# Designing a nanobody against a fungal RING-type E3 ubiquitin transferase

The target is a RING-type E3 ubiquitin transferase from Syncephalis pseudoplumigaleata, and the sequence used may be just one domain of it. The site lies on helices and mixes hydrophobic side chains with polar and charged ones. The binder is a 126-residue nanobody. All structures and binding effects described here are computed, not measured.

Target sequence: MTSSAGAADAHNQADSHKRRGNELYTAQRYEDAIREYSTAIIQNPRVIAYYTNRALCYQKLEAYAAMEQDCRRAIEIDQHSGK

Starting nanobody: EVQLVESGGGLVQAGDSLRLSCTASGRTSSIILAAWFRQAPGKEREFVSVIITRIGLADYADSVRGRFSISADSAKNTVYLQMNSLKPEDTAVYYCAVALGFTASTMRSPEGYAHWGQGTQVTVSS

Backbone model:
């Protein structure tokens, strides 16, 4: 059973990858940003922002099928949140 | 900067339809999300619908799913909300909003949208 400290560490690592992805996105390094957001997703798969940030990278690359997959996942998470 | 103008509101009877329009001007090529929110008197602004403009993918609040339909016409820089089977509970000021990115934790939250229209009144009488 994972400890709360272990889960918190994984979530902190996921957010760190998101922040690095954001820096790469700002630098217009979209493929590199995708790798960071993908790593964040592996570590914490129910965070909308990771999918929507990756979707923005796919949009910049005109990879609209991949963008759609990420946006559908973000919508699914959004529909099942308490909001 | 992006400017938004809503139109199409009015007074209708329960069961009627209305189509709202939201026309964008300015730096519209950067728009990623277009959404409708509504605010009834004494209530918080609430999510109605969103469309991801480049791919046409839409989502809806449960209270309007199956009755309302959002669409976009990129050639006219316009987003539409087709509202069918209107109920008195749909009475509100309807606001168009757009986002140039995904800036909030959810696409359903008003804080994710940087640009807002002035609102258009929809009144549904019984």
């Amino acid at each position: 059973m994972t400890s709360s400290a272990g889960a918190a560490d994984a979530h902190n690592q996921a957010d760190s990858h998101k922040r690095r992805g954001n820096e790469l996105y700002t630098a217009q390094r979209y493929e590199d940003a995708i790798r960071e957001y993908s790593t964040a997703i592996i570590q914490n798969p129910r965070v909308i922002a990771y999918y929507t940030n990756r979707a923005l990278c796919y949009q910049k690359l005109e990879a609209y099928a991949a963008m759609e997959q990420d946006c559908r996942r973000a919508i699914e998470i959004d529909q099942h949140s308490g909001k | 900067e992006v400017q938004l103008v809503e139109s199409g509101g009015g007074l209708v009877q329960a069961g009627d339809s209305l189509r709202l329009s939201c026309t964008a001007s300015g730096r519209t090529s950067s728009i990623i999300l277009a959404a409708w929110f509504r605010q009834a008197p004494g209530k918080e602004r609430e999510f109605v619908s969103v469309i991801i403009t480049r791919i046409g993918l839409a989502d809806y609040a449960d209270s309007v799913r199956g009755r309302f339909s959002i669409s976009a016409d990129s050639a006219k820089n316009t987003v539409y909300l087709q509202m069918n089977s209107l109920k008195p509970e749909d009475t509100a000021v309807y606001y168009c909003a757009v986002a140039l990115g995904f800036t909030a934790s959810t696409m359903r939250s008003p804080e994710g949208y940087a640009h807002w229209g002035q609102g258009t009144q929809v009144t549904v009488s019984s």

Residues are numbered sequentially along each chain, without an antibody numbering scheme.

In the starting model, the binder's CDR2 loop places I52, I55 and L57 around target C71. Binder R54 rests against target Q59, and binder D59 hydrogen bonds to target Q79. In CDR3, F102 lies on target T52 and L56, M107 covers target A74 and I75, and T106, R108 and the backbone of M107 meet target D78.

Each mutant is built from and compared with the baseline, the best design so far. Mutated positions always belong to the binder.

## Mutant 1: I to N at position 55, R to Y at position 108

This pair is expected to hurt binding severely. In the baseline, I55 sits against target Y64, E68 and C71, while R108 lies along target D78 and Q79. The mutant cannot be placed on the target with confidence. Asparagine brings a polar amide to a partly hydrophobic patch, and tyrosine removes a positive charge beside an acid, so either could be responsible. The starting design remains the baseline.

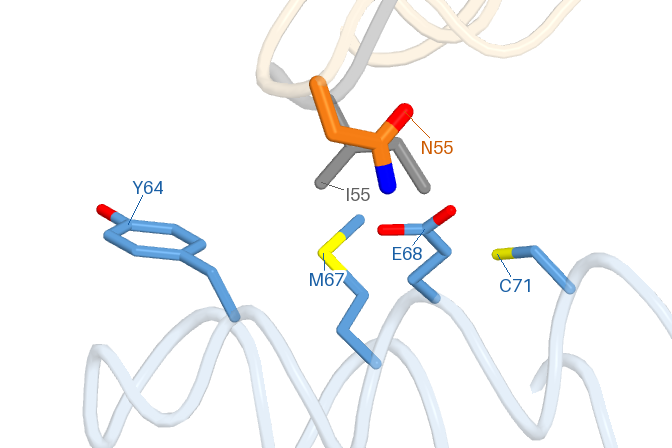
I to N at position 55, laid onto the earlier pose near target Y64, M67, E68 and C71, with the old side chain gray, the new one orange and target residues blue. The close-ups each come from a single predicted structure, whose polar contacts are dashed; the text counts only contacts that most of the models share.

## Mutant 2: R to K at position 54, T to S at position 106, M to L at position 107

This mutant outperforms the baseline in silico, and all three mutations carry forward. Where R54 rested on target Q59, K54 only grazes Q59 and M67. S106 keeps the hydroxyl and its hydrogen bond to target D78. L107 keeps the backbone hydrogen bond to D78 but gives up methionine's packing on target A74 and I75. The changes are chemically conservative, and the contacts do not explain the gain.

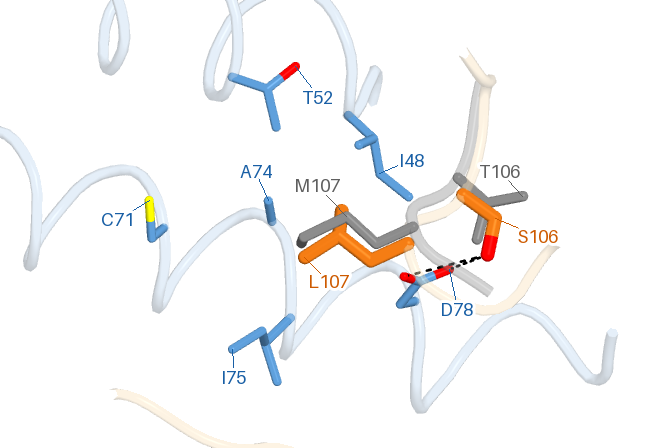
M to L at position 107 and T to S at position 106, with target I48, T52, A74, I75 and D78.

## Mutant 3: I to V at position 55, L to F at position 107

The two mutations together are predicted to be helpful, and the mutant becomes the baseline. The shorter V55 trades target Y64 for M67 while staying on E68 and C71. F107 retains the backbone bond to target D78 and spreads its ring over T52, A74, I75 and D78.

Binder I52 also gains target I75, and binder K54 settles on target M67. Fuller hydrophobic packing plausibly outweighs a new, close approach between two acids, binder D59 and target D78.

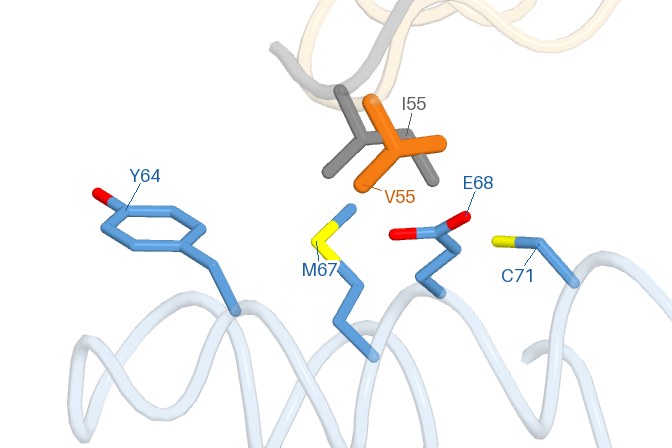
I to V at position 55, with target Y64, M67, E68 and C71.

## Mutant 4: L to V at position 57, F to L at position 107

Shrinking both side chains is predicted to be harmless but no improvement, so the baseline stays. V57 lets go of target C71 while keeping E68, R72 and I75. L107 loses the ring's packing and retains the backbone bond to target D78. Binder R108 loses its salt bridge to D78, while binder V55 gains target Y64. Evidently the model can absorb some lost contact here.

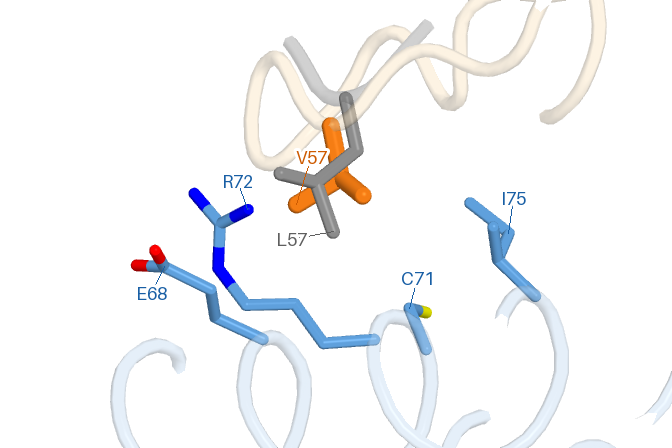
L to V at position 57, with target E68, C71, R72 and I75.

## Mutant 5: I to F at position 52, L to V at position 57, A to G at position 58

In silico, this mutant performs about as well as the baseline, and it is not kept. F52 adds target T52 to isoleucine's partners, C71 and I75. V57 withdraws from I75, and G58 skims that residue where alanine had no lasting contact. Target L56 passes from binder F102 to binder I32, and binder F107 gains target I48. The gains and losses may simply cancel.

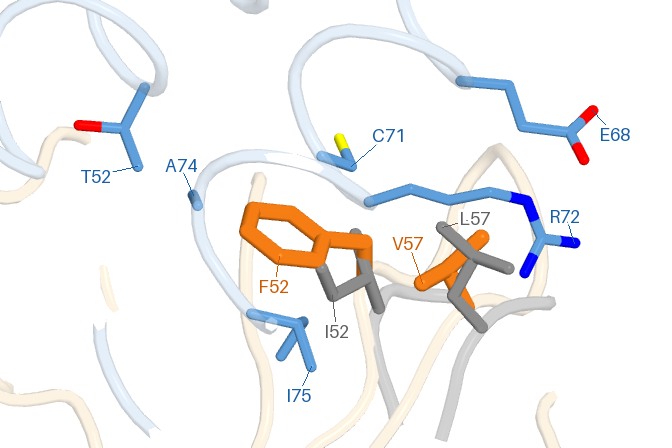
L to V at position 57 and I to F at position 52, with target T52, E68, C71, R72 and I75.

## Mutant 6: V to R at position 55, L to V at position 57, F to L at position 102

These mutations are predicted to be very harmful and are discarded. No reliable pose emerges. V57 has already been tolerated, so suspicion falls on the other two. Arginine puts a long, charged chain where valine fits against target M67, E68 and C71, and leucine removes the aromatic ring that covers target T52 and L56.

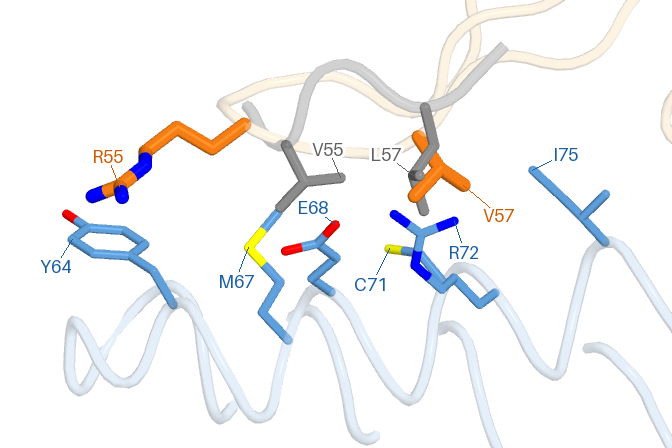
L to V at position 57 and V to R at position 55, with target Y64, M67, E68, C71, R72 and I75.

## Mutant 7: S to H at position 30, I to F at position 52

This pair is expected to make little difference, and the baseline stands. Position 30, in CDR1, makes no lasting contact as either serine or histidine. F52 rests on target C71 and I75 just as isoleucine does, and binder R108 loses its salt bridge to target D78. There seems to be room for a ring at position 52, without a clear benefit in this setting.

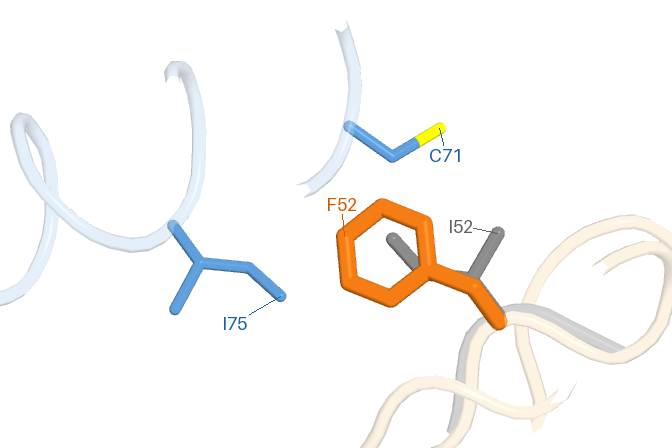
I to F at position 52, with target C71 and I75.

## Mutant 8: S to Y at position 106, F to W at position 107

The mutant underperforms by a wide margin in silico and is dropped. Y106 loses serine's hydrogen bond to target D78. W107 still covers target A74 and I75, but loses T52, D78 and the backbone hydrogen bond. CDR2 loosens too, with I52 leaving target I75 and V55 leaving target C71. Two enlarged neighbors probably crowd CDR3 out of its position against D78.

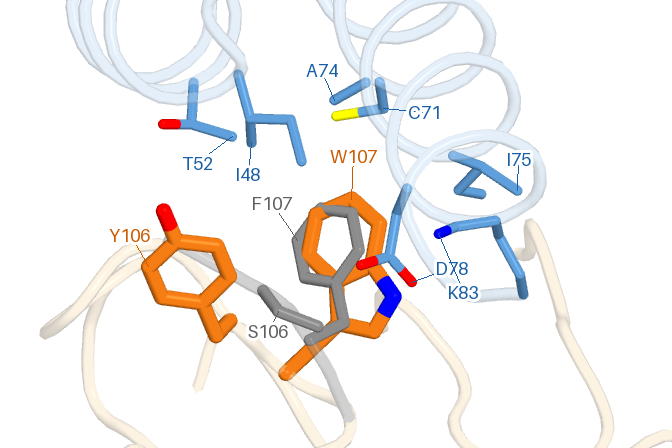
F to W at position 107 and S to Y at position 106, with target I48, T52, A74, I75 and D78.

## Mutant 9: I to F at position 32, V to P at position 55, R to G at position 108

This combination is expected to hurt, and it is not kept. I32 only brushes the target, whereas F32 lies against target T52, L56, M67 and C71. However, binder F102 loses T52 and L56, as though one ring displaces the other. P55 loses target M67, and G108 gives up the salt bridge to target D78. New packing in one loop may be paid for in another.

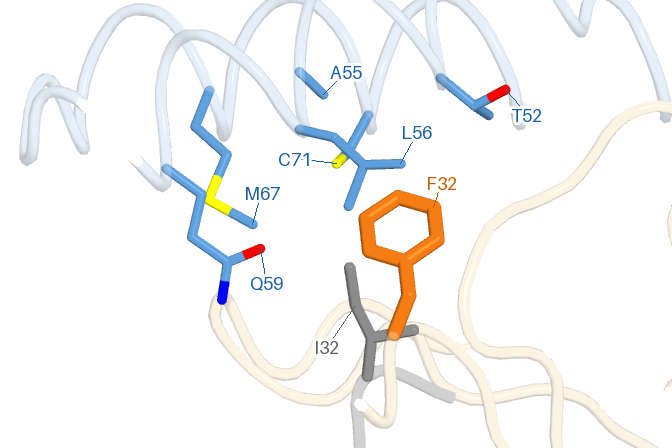
I to F at position 32, with target T52, A55, L56, Q59, M67 and C71.

## Mutant 10: I to D at position 52, L to V at position 57, F to L at position 102

The predicted effect is strongly harmful, so the baseline holds. The nanobody adopts a different pose. D52 leaves target C71 and I75 and only skims target S38, I42 and R54. V57 lands on target R35 and S38, and L102 grazes target R73. Burying a carboxylate on a hydrophobic patch is costly and could explain the move, though losing the ring at position 102 may contribute.

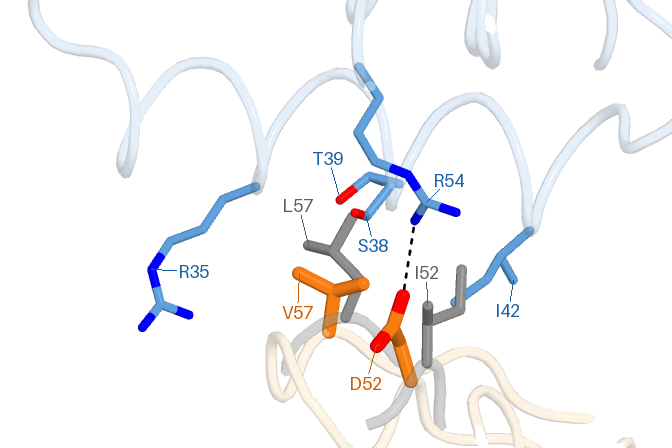
L to V at position 57 and I to D at position 52, with the old binder laid onto the new pose beside target R35, S38, T39, I42 and R54.

## Mutant 11: K to L at position 54, F to S at position 102

This pair is expected to hurt badly and is set aside. The pose shifts. L54 extends beyond lysine's partner, target M67, to A55, L56, Q59 and C71. Meanwhile, S102 abandons target T52 and L56, which binder I32 takes up, and has only glancing contact with target K18 and A49. The extra packing does not rescue the mutant, which suggests that the ring at position 102 helps set the pose.

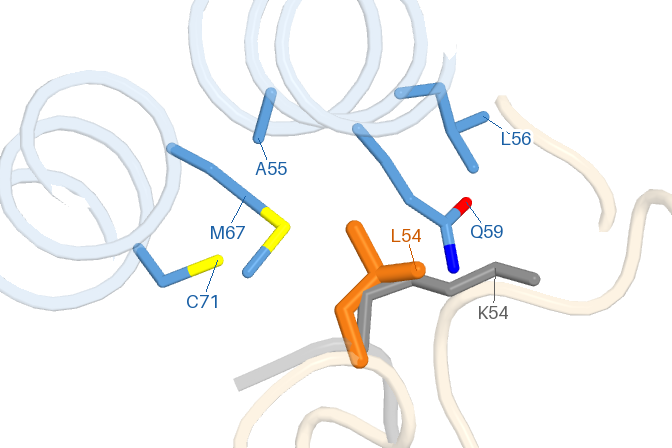
K to L at position 54, with the old binder laid onto the new pose beside target A55, L56, Q59, M67 and C71.

## Mutant 12: V to K at position 55, D to L at position 59, S to Y at position 106

In silico, the mutant falls far below the baseline and is rejected. Its pose is too uncertain to read. Lysine puts a charge where valine meets target M67, E68 and C71. Leucine cannot make aspartate's hydrogen bond to target Q79, and tyrosine replaces the small serine bonded to target D78. Any of these could do the damage.

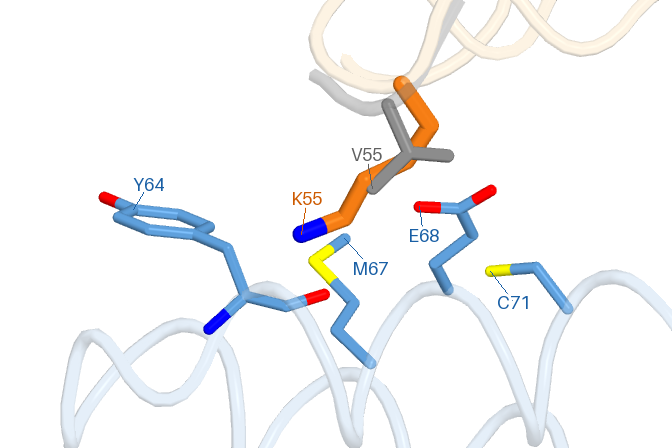
V to K at position 55, laid onto the earlier pose near target Y64, M67, E68 and C71.

## Mutant 13: L to M at position 57, F to Y at position 102, S to Y at position 109

These mutations are predicted to do great harm, and none carries forward. Again the model finds no dependable pose. Methionine replaces a branched side chain on target E68, C71, R72 and I75. Y102 adds a hydroxyl to the ring over target T52 and L56, and Y109 adds bulk at a position without lasting contact. The cause cannot be singled out.

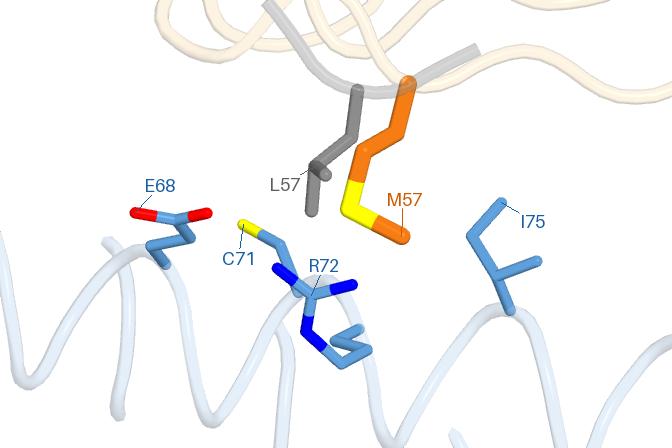
L to M at position 57, with target E68, C71, R72 and I75.

## Mutant 14: I to F at position 52, L to V at position 57, F to L at position 107

This combination is expected to help, and it becomes the baseline. F52 adds target T52 to C71 and I75, while V57 leaves I75 and keeps E68, C71 and R72. L107 trades target T52 and A74 for I48, retaining I75 and its backbone bond to D78. Binder I32 gains target A55, L56 and M67, although binder F102 loses target T52 and binder S106 loses its bond to D78.

Each mutation has already appeared in a neutral mutant. A reasonable inference is that the ring at position 52 fits best when positions 57 and 107 both shrink.

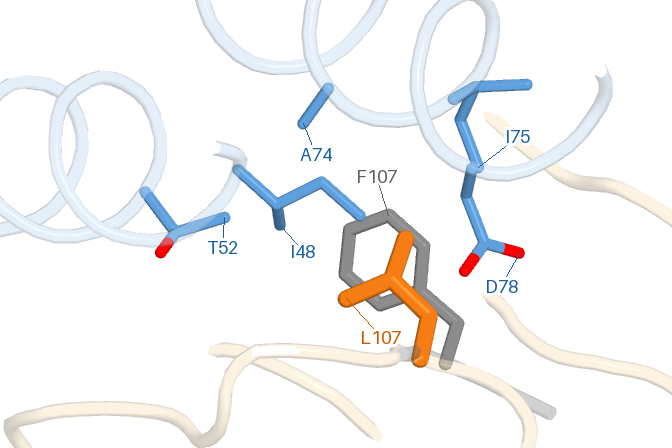
F to L at position 107, with target I48, T52, A74, I75 and D78.

## Mutant 15: V to I at position 50, V to I at position 57, D to H at position 59

The mutant underperforms the new baseline in silico and is not kept. I50 loses valine's faint contact with target I75, and I57 loses target C71. H59 preserves the hydrogen bond to target Q79 and removes the like-charge pairing with D78. That relief is apparently not enough, perhaps because binder V55 also leaves target C71 and binder F102 leaves target L56.

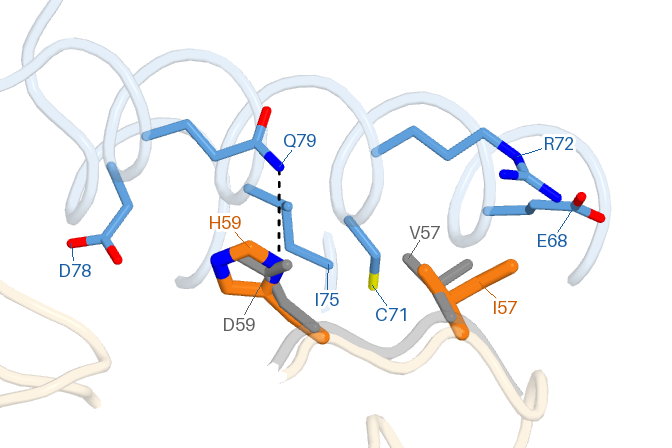
V to I at position 57 and D to H at position 59, with target E68, C71, R72, I75, D78 and Q79.

## Mutant 16: I to L at position 31, S to D at position 106, R to K at position 108

These mutations are predicted to be harmless, with no gain to carry forward. L31 keeps the hydrogen bond to target Q59, which comes from the backbone. K108 preserves arginine's salt bridge to target D78. D106 brings a negative charge near D78, where serine had only slight contact, and the nearby lysine may offset the repulsion.

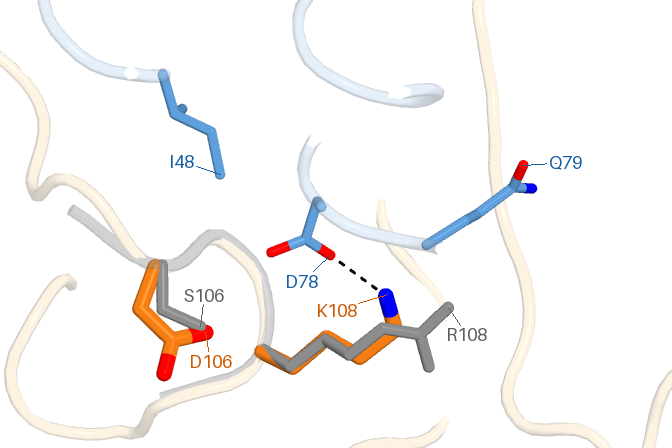
R to K at position 108 and S to D at position 106, with target I48, D78 and Q79.

## Mutant 17: I to Y at position 32, S to K at position 106, L to I at position 107

The changes are expected to hurt greatly, and the baseline stays. Y32 keeps isoleucine's contacts and adds target T52, hydrogen bonding to its backbone, but binder T103 loses its own bond and packing there. K106 finds no steady partner despite the nearby acid. I107 loses target I48, I75 and the backbone bond to D78. Tyrosine's gain seems to come with a poorly seated CDR3.

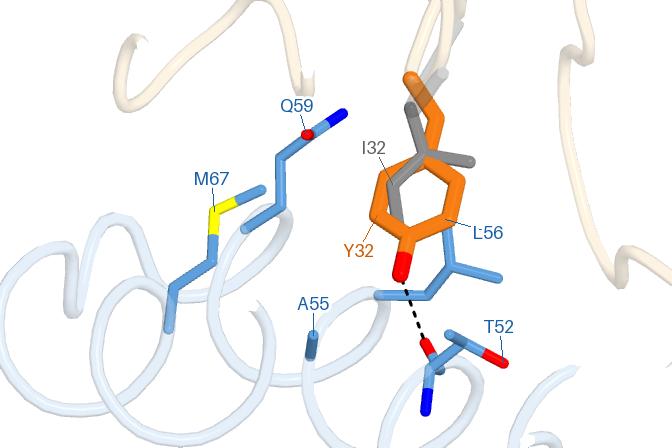
I to Y at position 32, with target T52, A55, L56, Q59 and M67.

## Mutant 18: S to W at position 30, L to N at position 107

This pair is predicted to be harmful and is discarded. Serine brushes target L56, Q59 and K60, while the much larger W30 only grazes K60. N107 keeps the backbone bond to target D78 but loses leucine's packing on I48, I75 and D78. Binder S106 regains its bond to D78 as binder R108 loses its salt bridge. A polar amide is probably a poor match for the target's isoleucines.

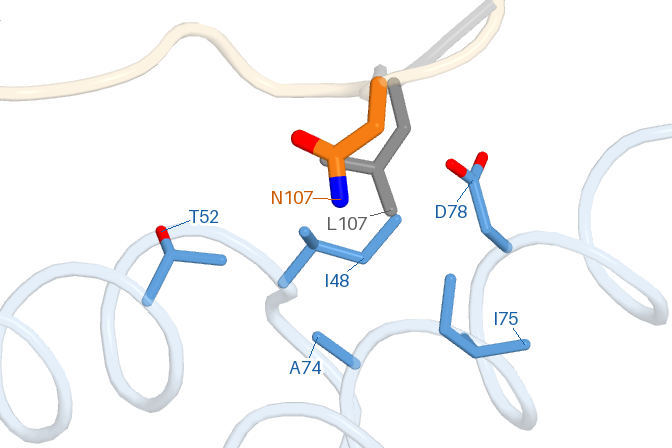
L to N at position 107, with target I48, T52, A74, I75 and D78.

## Mutant 19: V to F at position 55, S to R at position 105, L to M at position 107

This mutant underperforms heavily in silico and is not kept. F55 holds target Y64 and M67 but loses E68 and C71. R105, like serine, only skims target I48. M107 swaps I48 for A74 and loses its backbone bond to target D78, although binder S106 and R108 form new bonds there. Binder I32 and K54 also lose packing. Methionine was accommodated in the starting design, so the bulky F55 is a plausible, unproven cause.

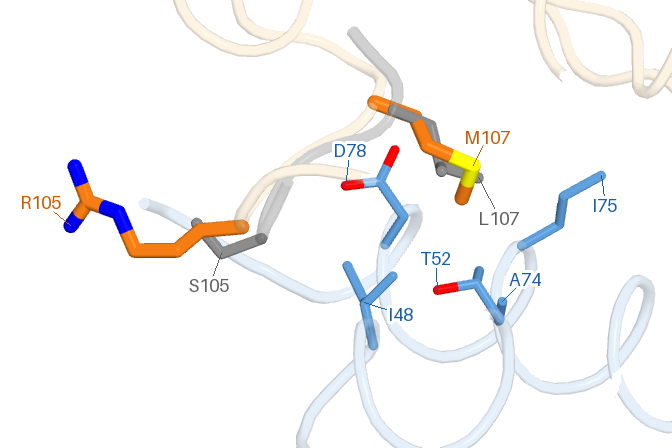
L to M at position 107 and S to R at position 105, with target I48, T52, A74, I75 and D78.

## The best design

Mutant 14 is the best design overall. It far outperforms the start in silico, and its interface is predicted with confidence. It differs from the start in carrying F52, K54, V55, V57, S106 and L107.

Final sequence: EVQLVESGGGLVQAGDSLRLSCTASGRTSSIILAAWFRQAPGKEREFVSVIFTKVGVADYADSVRGRFSISADSAKNTVYLQMNSLKPEDTAVYYCAVALGFTASSLRSPEGYAHWGQGTQVTVSS

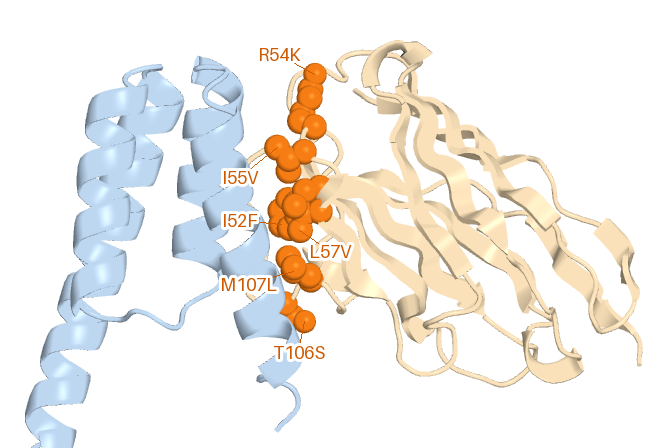
The final complex, with the target pale blue, the binder pale orange and the side chains that differ from the start as orange spheres.

## What this target wants from a binder

The predictions favor closely fitted hydrophobic side chains over target M67, C71 and I75. Binder F52 works best together with V57 and L107. Position 55 favors a small branched residue such as valine. Nearby, binder I32 covers target A55, L56 and M67, K54 lies along target Q59 and M67, and the backbone of position 31 bonds to Q59.

In CDR3, the models favor phenylalanine at position 102, which in the final design lies against target N22, Y25, N53 and L56. Every mutant that replaces it fares far worse, though always alongside other mutations. Binder T103 bonds to target T52. Position 107 suits leucine or phenylalanine, with its backbone bonded to target D78. The polar edge is served by a small residue at position 106, arginine or lysine at position 108, and a hydrogen bond from position 59 to target Q79.

The predictions argue against polar or charged residues at positions 52 and 55, large ones at positions 55 and 106, and rings at position 32 that compete with CDR3. Since every mutant combines mutations, these preferences are inferences, and they favor judging the loops together: a new contact offers little if it unseats a neighbor.